A phenylalanine near the target's C-terminus, just beyond a leucine-rich helix, offers a binder a broad, oily ring to lean against. The target is an ART-PolyVal-like domain-containing protein from Phyllobacterium, and the design is a 67-residue minibinder that meets both this region and a patch of the target's strands. Every structure and outcome described here is a computed prediction, and none has been measured in an experiment.

Target sequence: MSTFTLILCHGTDADFRGFNFSECNDSGAFGRGFYFSNDMELERQYSNGLDPVVAKVTLQNPYVLDKRLSYDEWIAATRIFRPIEHARERLIGLGYDGVLLLQDSYVEVVAFYPRQIQSFDRSPDLAIPDTRKRNTPPLLKLRSLLGRFRTYPSS

Starting binder: MKIEHETLELIDGEVYLIKPDGEKIRLKEEDVNSVNYFPNLNSIFLIINGKLYIFEVTPDEIRVIYQ

Each step edits the parent sequence, meaning the best binder so far.

## Step 1: Y66T

Binder Y66 rests against target F4 and P62 and hydrogen-bonds to the backbone of target Q60. Once Y66T is made, the binder is predicted to hold the target more loosely. No reliable binding pose emerges. Threonine keeps a hydroxyl but probably lacks the reach to replace the ring, so tyrosine stays.

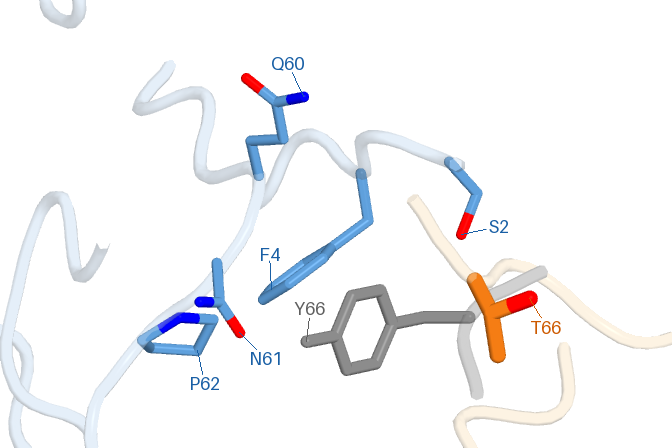
Y66T laid onto the parent's pose, with the old side chain gray, the new one orange, and target residues including F4, Q60 and P62 blue. Throughout, dashed lines are the polar contacts of just the one model drawn; the discussion ignores those that don't recur across predictions.

## Step 2: S34L

S34, on a binder strand, hydrogen-bonds to target D66. With S34L, predicted affinity falls, and the binder's placement becomes uncertain. Leucine cannot donate that bond and would put hydrocarbon beside a charged carboxylate, which may explain the loss. Serine is kept.

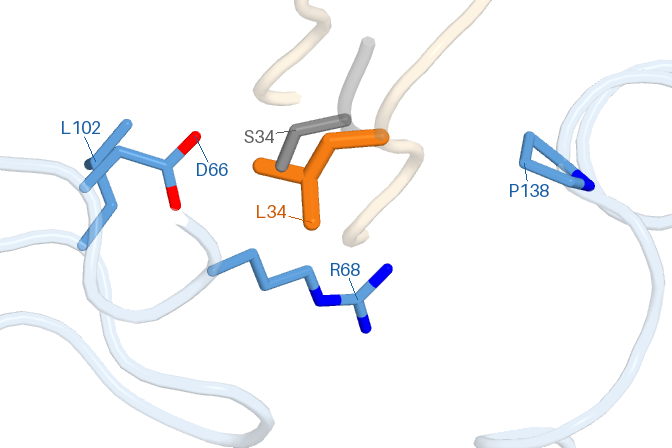
S34L with target D66, R68, L102 and P138.

## Step 3: V35I

Next along the strand, binder V35 touches target P138, K141 and L142, and its backbone hydrogen-bonds to K141. The V35I variant's computed affinity is higher than that of the parent sequence. Isoleucine keeps the same neighbors, while the backbone bond moves to target R68. Its extra carbon plausibly fills the space better. V35I is carried forward.

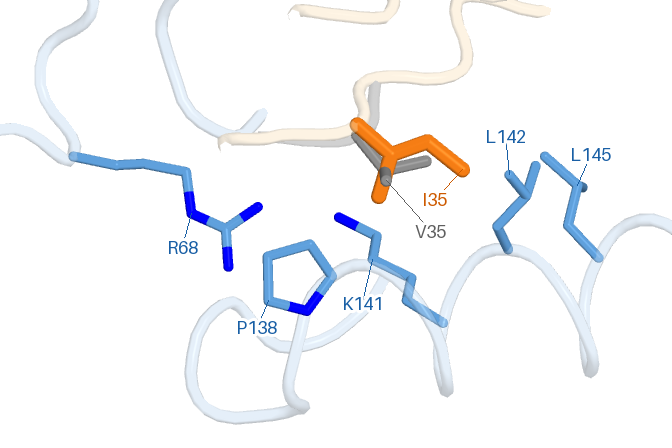
V35I with target R68, P138, K141 and L142.

## Step 4: N40G and L41I

In a binder loop, N40 hydrogen-bonds to both the backbone and side chain of target N38, and L41 lies against the same residue. The variant with N40G and L41I is predicted to bind far worse. It has no dependable pose, and this step alone cannot divide the blame. Both edits are dropped.

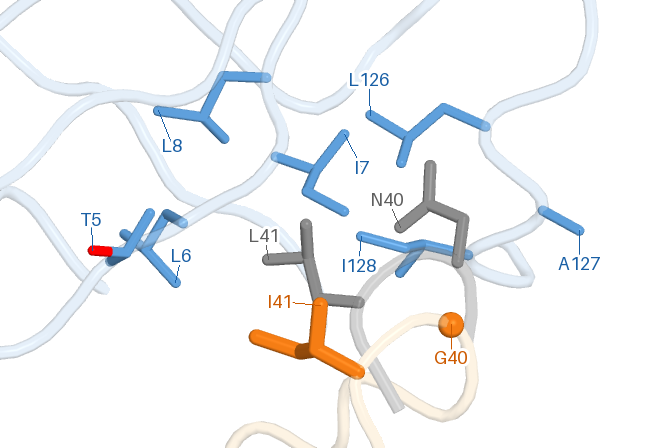
N40G and L41I with target L6, L8, L126 and A127.

## Step 5: N33W

Binder N33, a strand residue, only grazes target P138. With N33W, the binder is expected to bind much less tightly. No clear pose is found, and so faint a contact does not explain the loss, though tryptophan may be too bulky here. Asparagine remains.

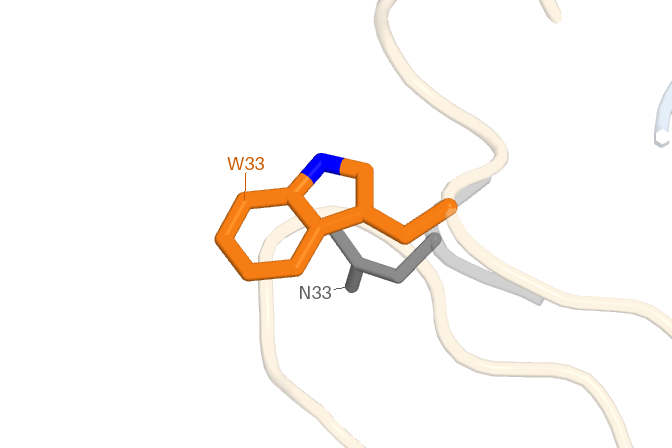
N33W, with no target residue near enough to draw.

## Step 6: L52K

Binder L52 extends from a strand to meet target V64. When L52K is tried, modelled binding drops sharply. The variant cannot be placed with confidence and is discarded. Lysine would bring a charge onto a nonpolar surface, likely giving up water without gaining a partner.

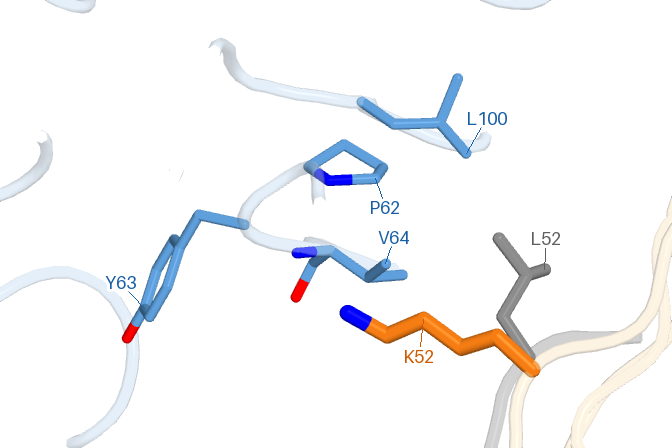
L52K laid onto the parent's pose, with target P62, Y63, V64 and L100.

## Step 7: V32M

V32, in a binder loop, contacts target P138. Once V32M is in place, predicted binding weakens. Methionine reaches target L139 as well, and binder I44 gains target L142, but binder Y37 loses target F149 and binder Y66 loses target S2. The longer side chain may buy local contact at the cost of fit elsewhere. Valine stays.

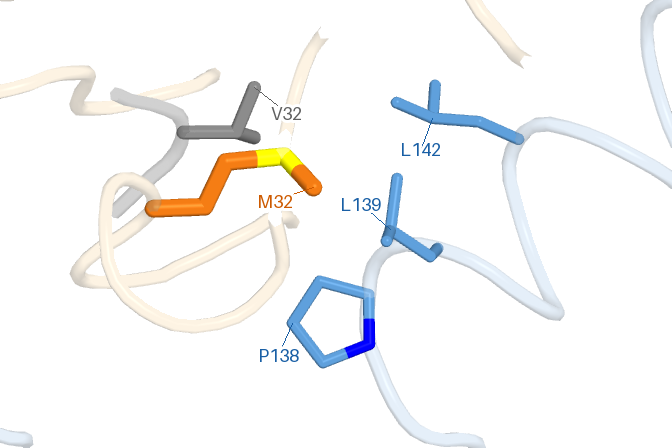
V32M with target P138, L139 and L142.

## Step 8: Y37V

The ring of binder Y37, on a strand, lies against target L145 and F149. With Y37V, computed affinity falls. The pose shifts: valine meets target L142 and Y152, binder E14 forms a salt bridge with target R148, and binder L10 leaves target R143 and L146. The new contacts apparently do not repay the loss of the ring, so Y37 is retained.

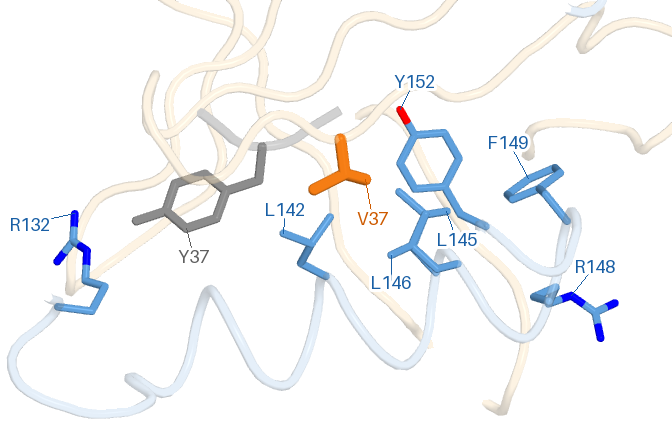
Y37V with target L142, L145, F149 and Y152.

## Step 9: L41P

This edit replaces binder L41, the loop residue that leans on target N38. The L41P variant's predicted affinity is lower than the parent's. Proline merely brushes target T5, and although binder N33 gains a hydrogen bond to target D66, binder F38 loses target S105 and Y106. Proline's constrained backbone probably reshapes the loop. The parent is unchanged.

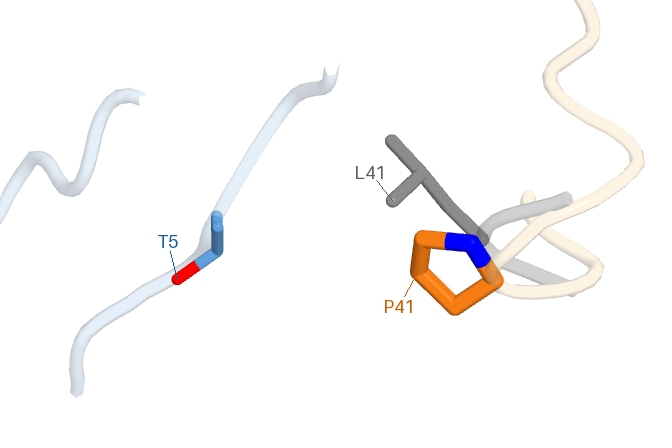
L41P near target T5, with the old binder laid onto the new pose.

## Step 10: E9L

Binder E9, on the first strand, makes only glancing contact with target L146. The E9L variant is predicted to bind about equally well. Leucine finds no lasting partner, and neighboring binder L10 loses target L146. Position 9 seems to contribute little to the interface, and the edit is not kept.

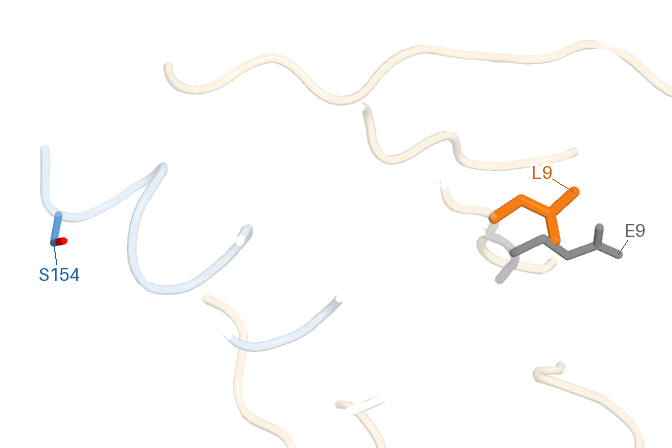
E9L with target S154.

## Step 11: N40G

Here N40G comes alone, removing the binder side chain that hydrogen-bonds to target N38. With this edit, the binder is expected to bind far less tightly. No trustworthy pose results, so N40G is damaging even without L41I. Glycine has no polar side chain and may also loosen the loop. N40 stays.

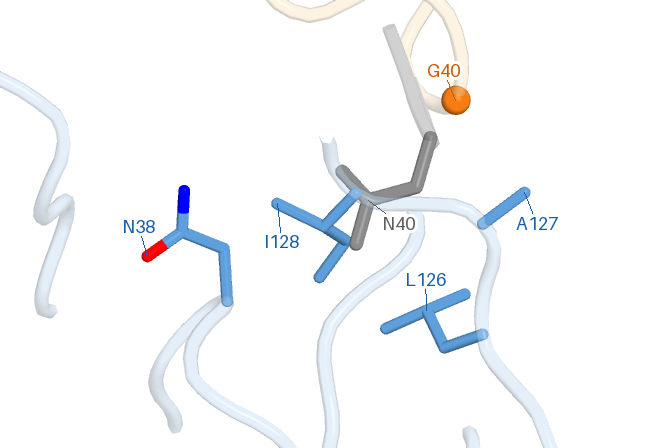
N40G with target N38, L126, A127 and I128.

## Step 12: E29D and N40K

Binder E29, in another loop, touches target L139 and hydrogen-bonds to its backbone, while binder N40 holds target N38. When E29D and N40K are tried together, modelled binding drops steeply. The pose is unresolved, and neither edit is kept. Losing asparagine's hydrogen bonds would fit the glycine result, but the shorter acid at position 29 could also contribute.

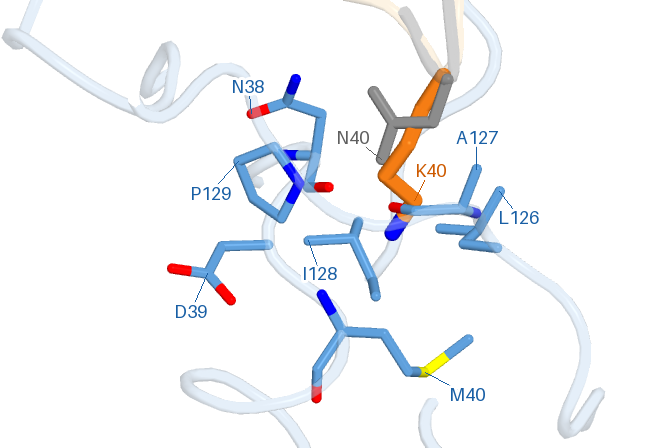
N40K laid onto the parent's pose, with target N38, D39, L126 and A127.

## Step 13: I47N

Binder I47 sits on a strand against target D66 and L102. Once I47N is introduced, the binder is predicted to bind much more loosely, and no convincing pose remains. Asparagine is similar in size, so the likelier problem is a polar amide against the target's leucine, perhaps along with a less stable binder strand. Isoleucine is retained.

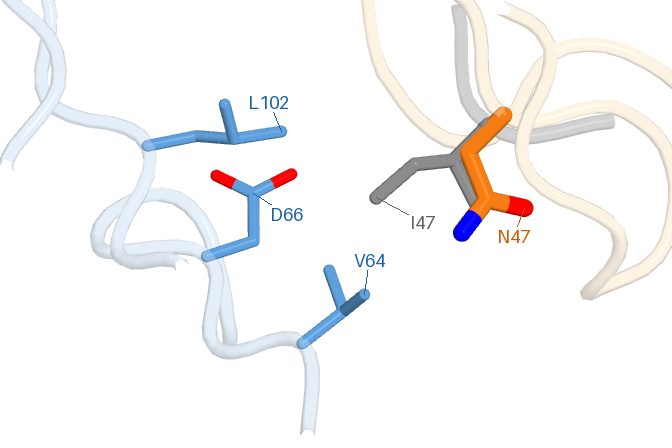
I47N laid onto the parent's pose, with target V64, D66 and L102.

## Step 14: F38N

Binder F38 spreads from its strand across target L102, S105, Y106 and V107. With F38N, predicted affinity falls. The bound arrangement is uncertain, but a small polar side chain would presumably cover this largely hydrophobic patch poorly. The edit is dropped.

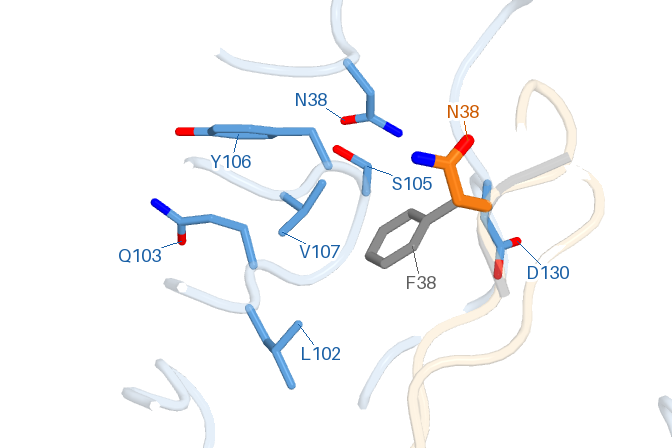
Binder F38N laid onto the parent's pose, with target L102, S105, Y106 and V107.

## Step 15: L41I

L41I now comes alone, at the binder loop position that touches target N38. The variant's computed affinity is far below the parent's, and it has no well-defined pose. Each edit from step 4 is therefore harmful by itself. Isoleucine branches next to the backbone and, like proline, may disfavor the loop's shape. Leucine stays.

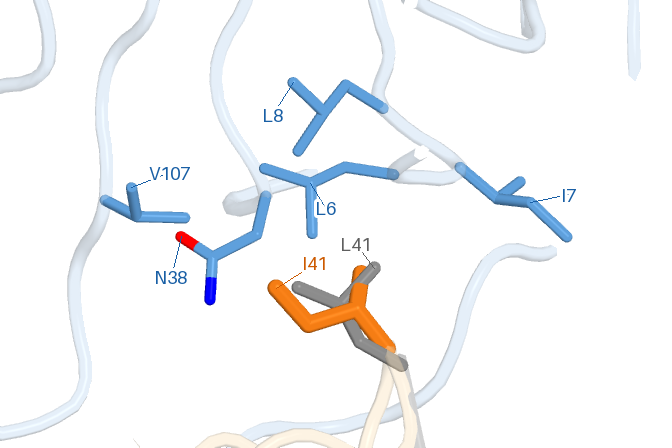
L41I with target L6, L8, N38 and V107.

## Step 16: M1F

M1, at the binder's N-terminus, has no persistent contact with the target. The M1F variant is predicted to bind better. Phenylalanine has no such contact either, yet the pose shifts. Binder L8 gains target L145, binder L10 leaves target R143 and L146, and the backbone bond of binder G13 moves from target R143 to R148, which also pairs with binder E14.

The contacts do not explain how the edit causes this, and a partly similar shift accompanies a loss in step 8. M1F joins V35I in the parent sequence.

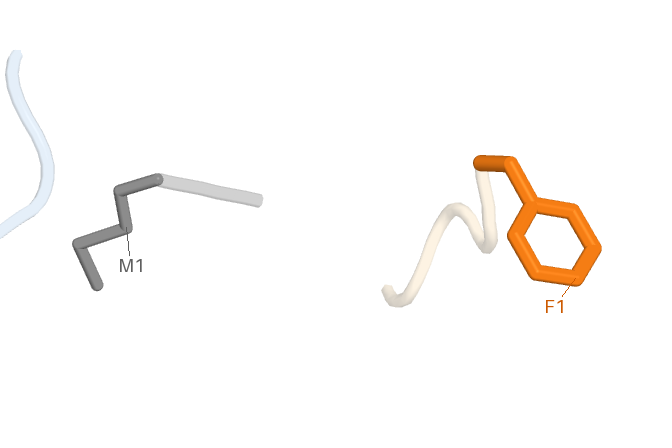
M1F, with the old binder laid onto the new pose and no target residue near enough to draw.

## Step 17: I35W and F38I

In the shifted pose, binder I35 touches target L146 and F149, while binder F38 still covers target L102 and S105 through V107. With I35W and F38I, the binder is expected to bind more tightly.

Tryptophan keeps both neighbors, adds target Y152 and hydrogen-bonds to the backbone of target R150, while its own backbone bonds to target R68 and Y152. The smaller I38 retains target S105 and V107. Binder N36 gains hydrogen bonds to target D66 and the D104 backbone, though binder I47 loses target L102. Tryptophan's broad ring and NH group plausibly suit this aromatic stretch, but neither edit can be credited alone. Both are carried forward.

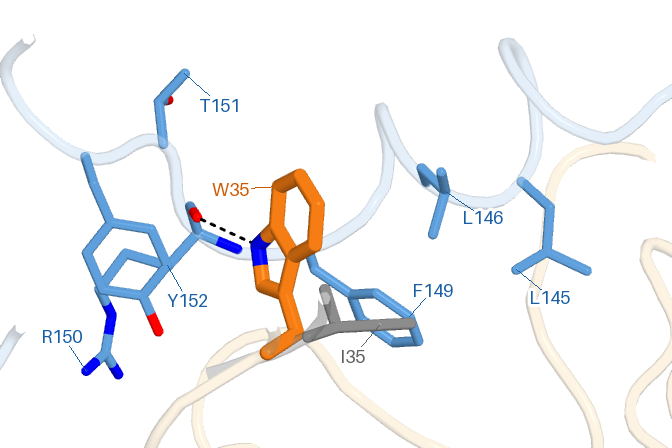
I35W with target L146, F149, R150 and Y152.

## Step 18: N42S

Binder N42 follows the N40 and L41 loop and has no regular partner on the target. When N42S is tried, modelled binding drops greatly. Serine also finds no partner, but the pose moves: binder V15 trades target R148 for L142 and L146, and binder L8 and L10 lose target L145 and S144, respectively. Asparagine may support the loop's shape indirectly, and it is kept.

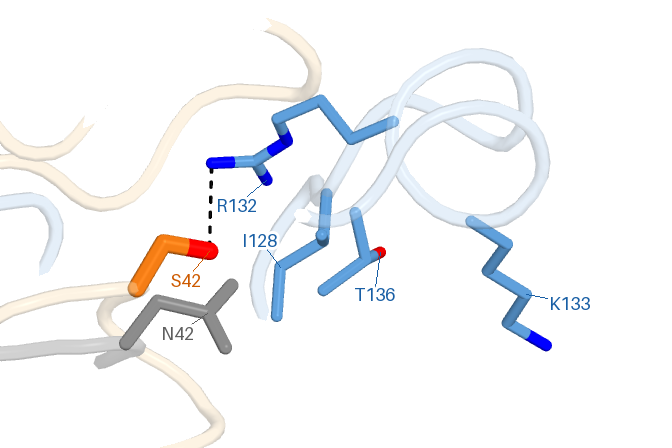
N42S with target I128, R132, K133 and T136.

## Step 19: L10S and I47F

Binder L10 rests on S144 and L145 of the target's helix, while binder I47 now only skims target V64 and D66. Once L10S and I47F are made, predicted binding is much weaker. Serine touches target K141 instead, and phenylalanine reaches target V64 and L102. Binder W35 loses target F149, and binder N36 loses its bond to target D66. Reduced helix coverage, added bulk at position 47 or both could be responsible. Neither edit is kept.

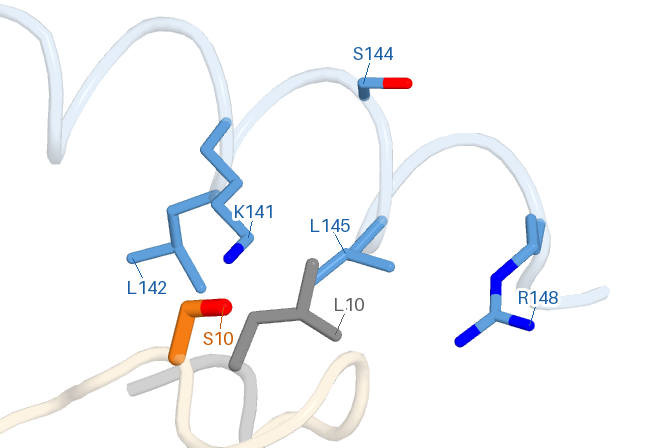
L10S with target K141, S144, L145 and R148.

## The resulting design

The best design carries M1F, V35W (by way of isoleucine) and F38I. It is predicted to bind far better than the starting binder, and its interface is modelled with confidence.

Final binder: FKIEHETLELIDGEVYLIKPDGEKIRLKEEDVNSWNYIPNLNSIFLIINGKLYIFEVTPDEIRVIYQ

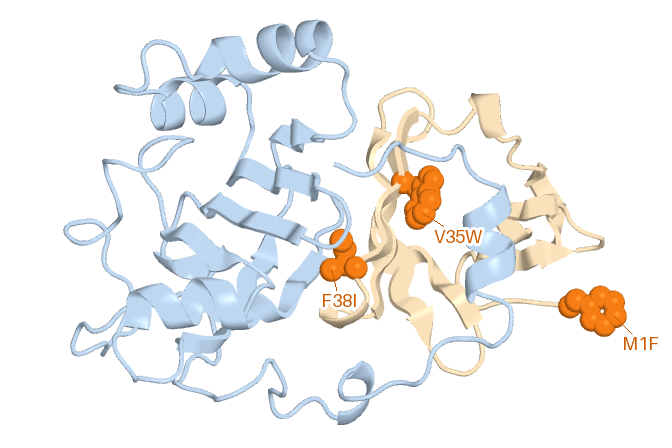
The final complex, with the target pale blue, the binder pale orange and the side chains that differ from the start as orange spheres.

## What this target wants

The predictions favor hydrophobic coverage of two surfaces. Along the target's helix and the F149 and Y152 beyond it, they favor binder L10, a compact V32, an aromatic Y37 and a large nonpolar residue at position 35, with tryptophan supported only in company with I38. Across the target's strands, they favor nonpolar side chains at binder positions 38, 47 and 52, and tyrosine at 66 against target F4. Binder F45 also lies on this patch, although no edit tests it.

Among polar contacts, the predictions favor binder S34 facing target D66, and binder N40 hydrogen-bonding to target N38, with L41 and N42 preserved beside it. They disfavor polar or charged groups on the hydrophobic patches, tryptophan at binder position 33, leucine at 34, and even conservative changes at 41 and 42. Phenylalanine at position 1 is favored without a steady contact of its own, so each edit is best judged by the whole modelled interface.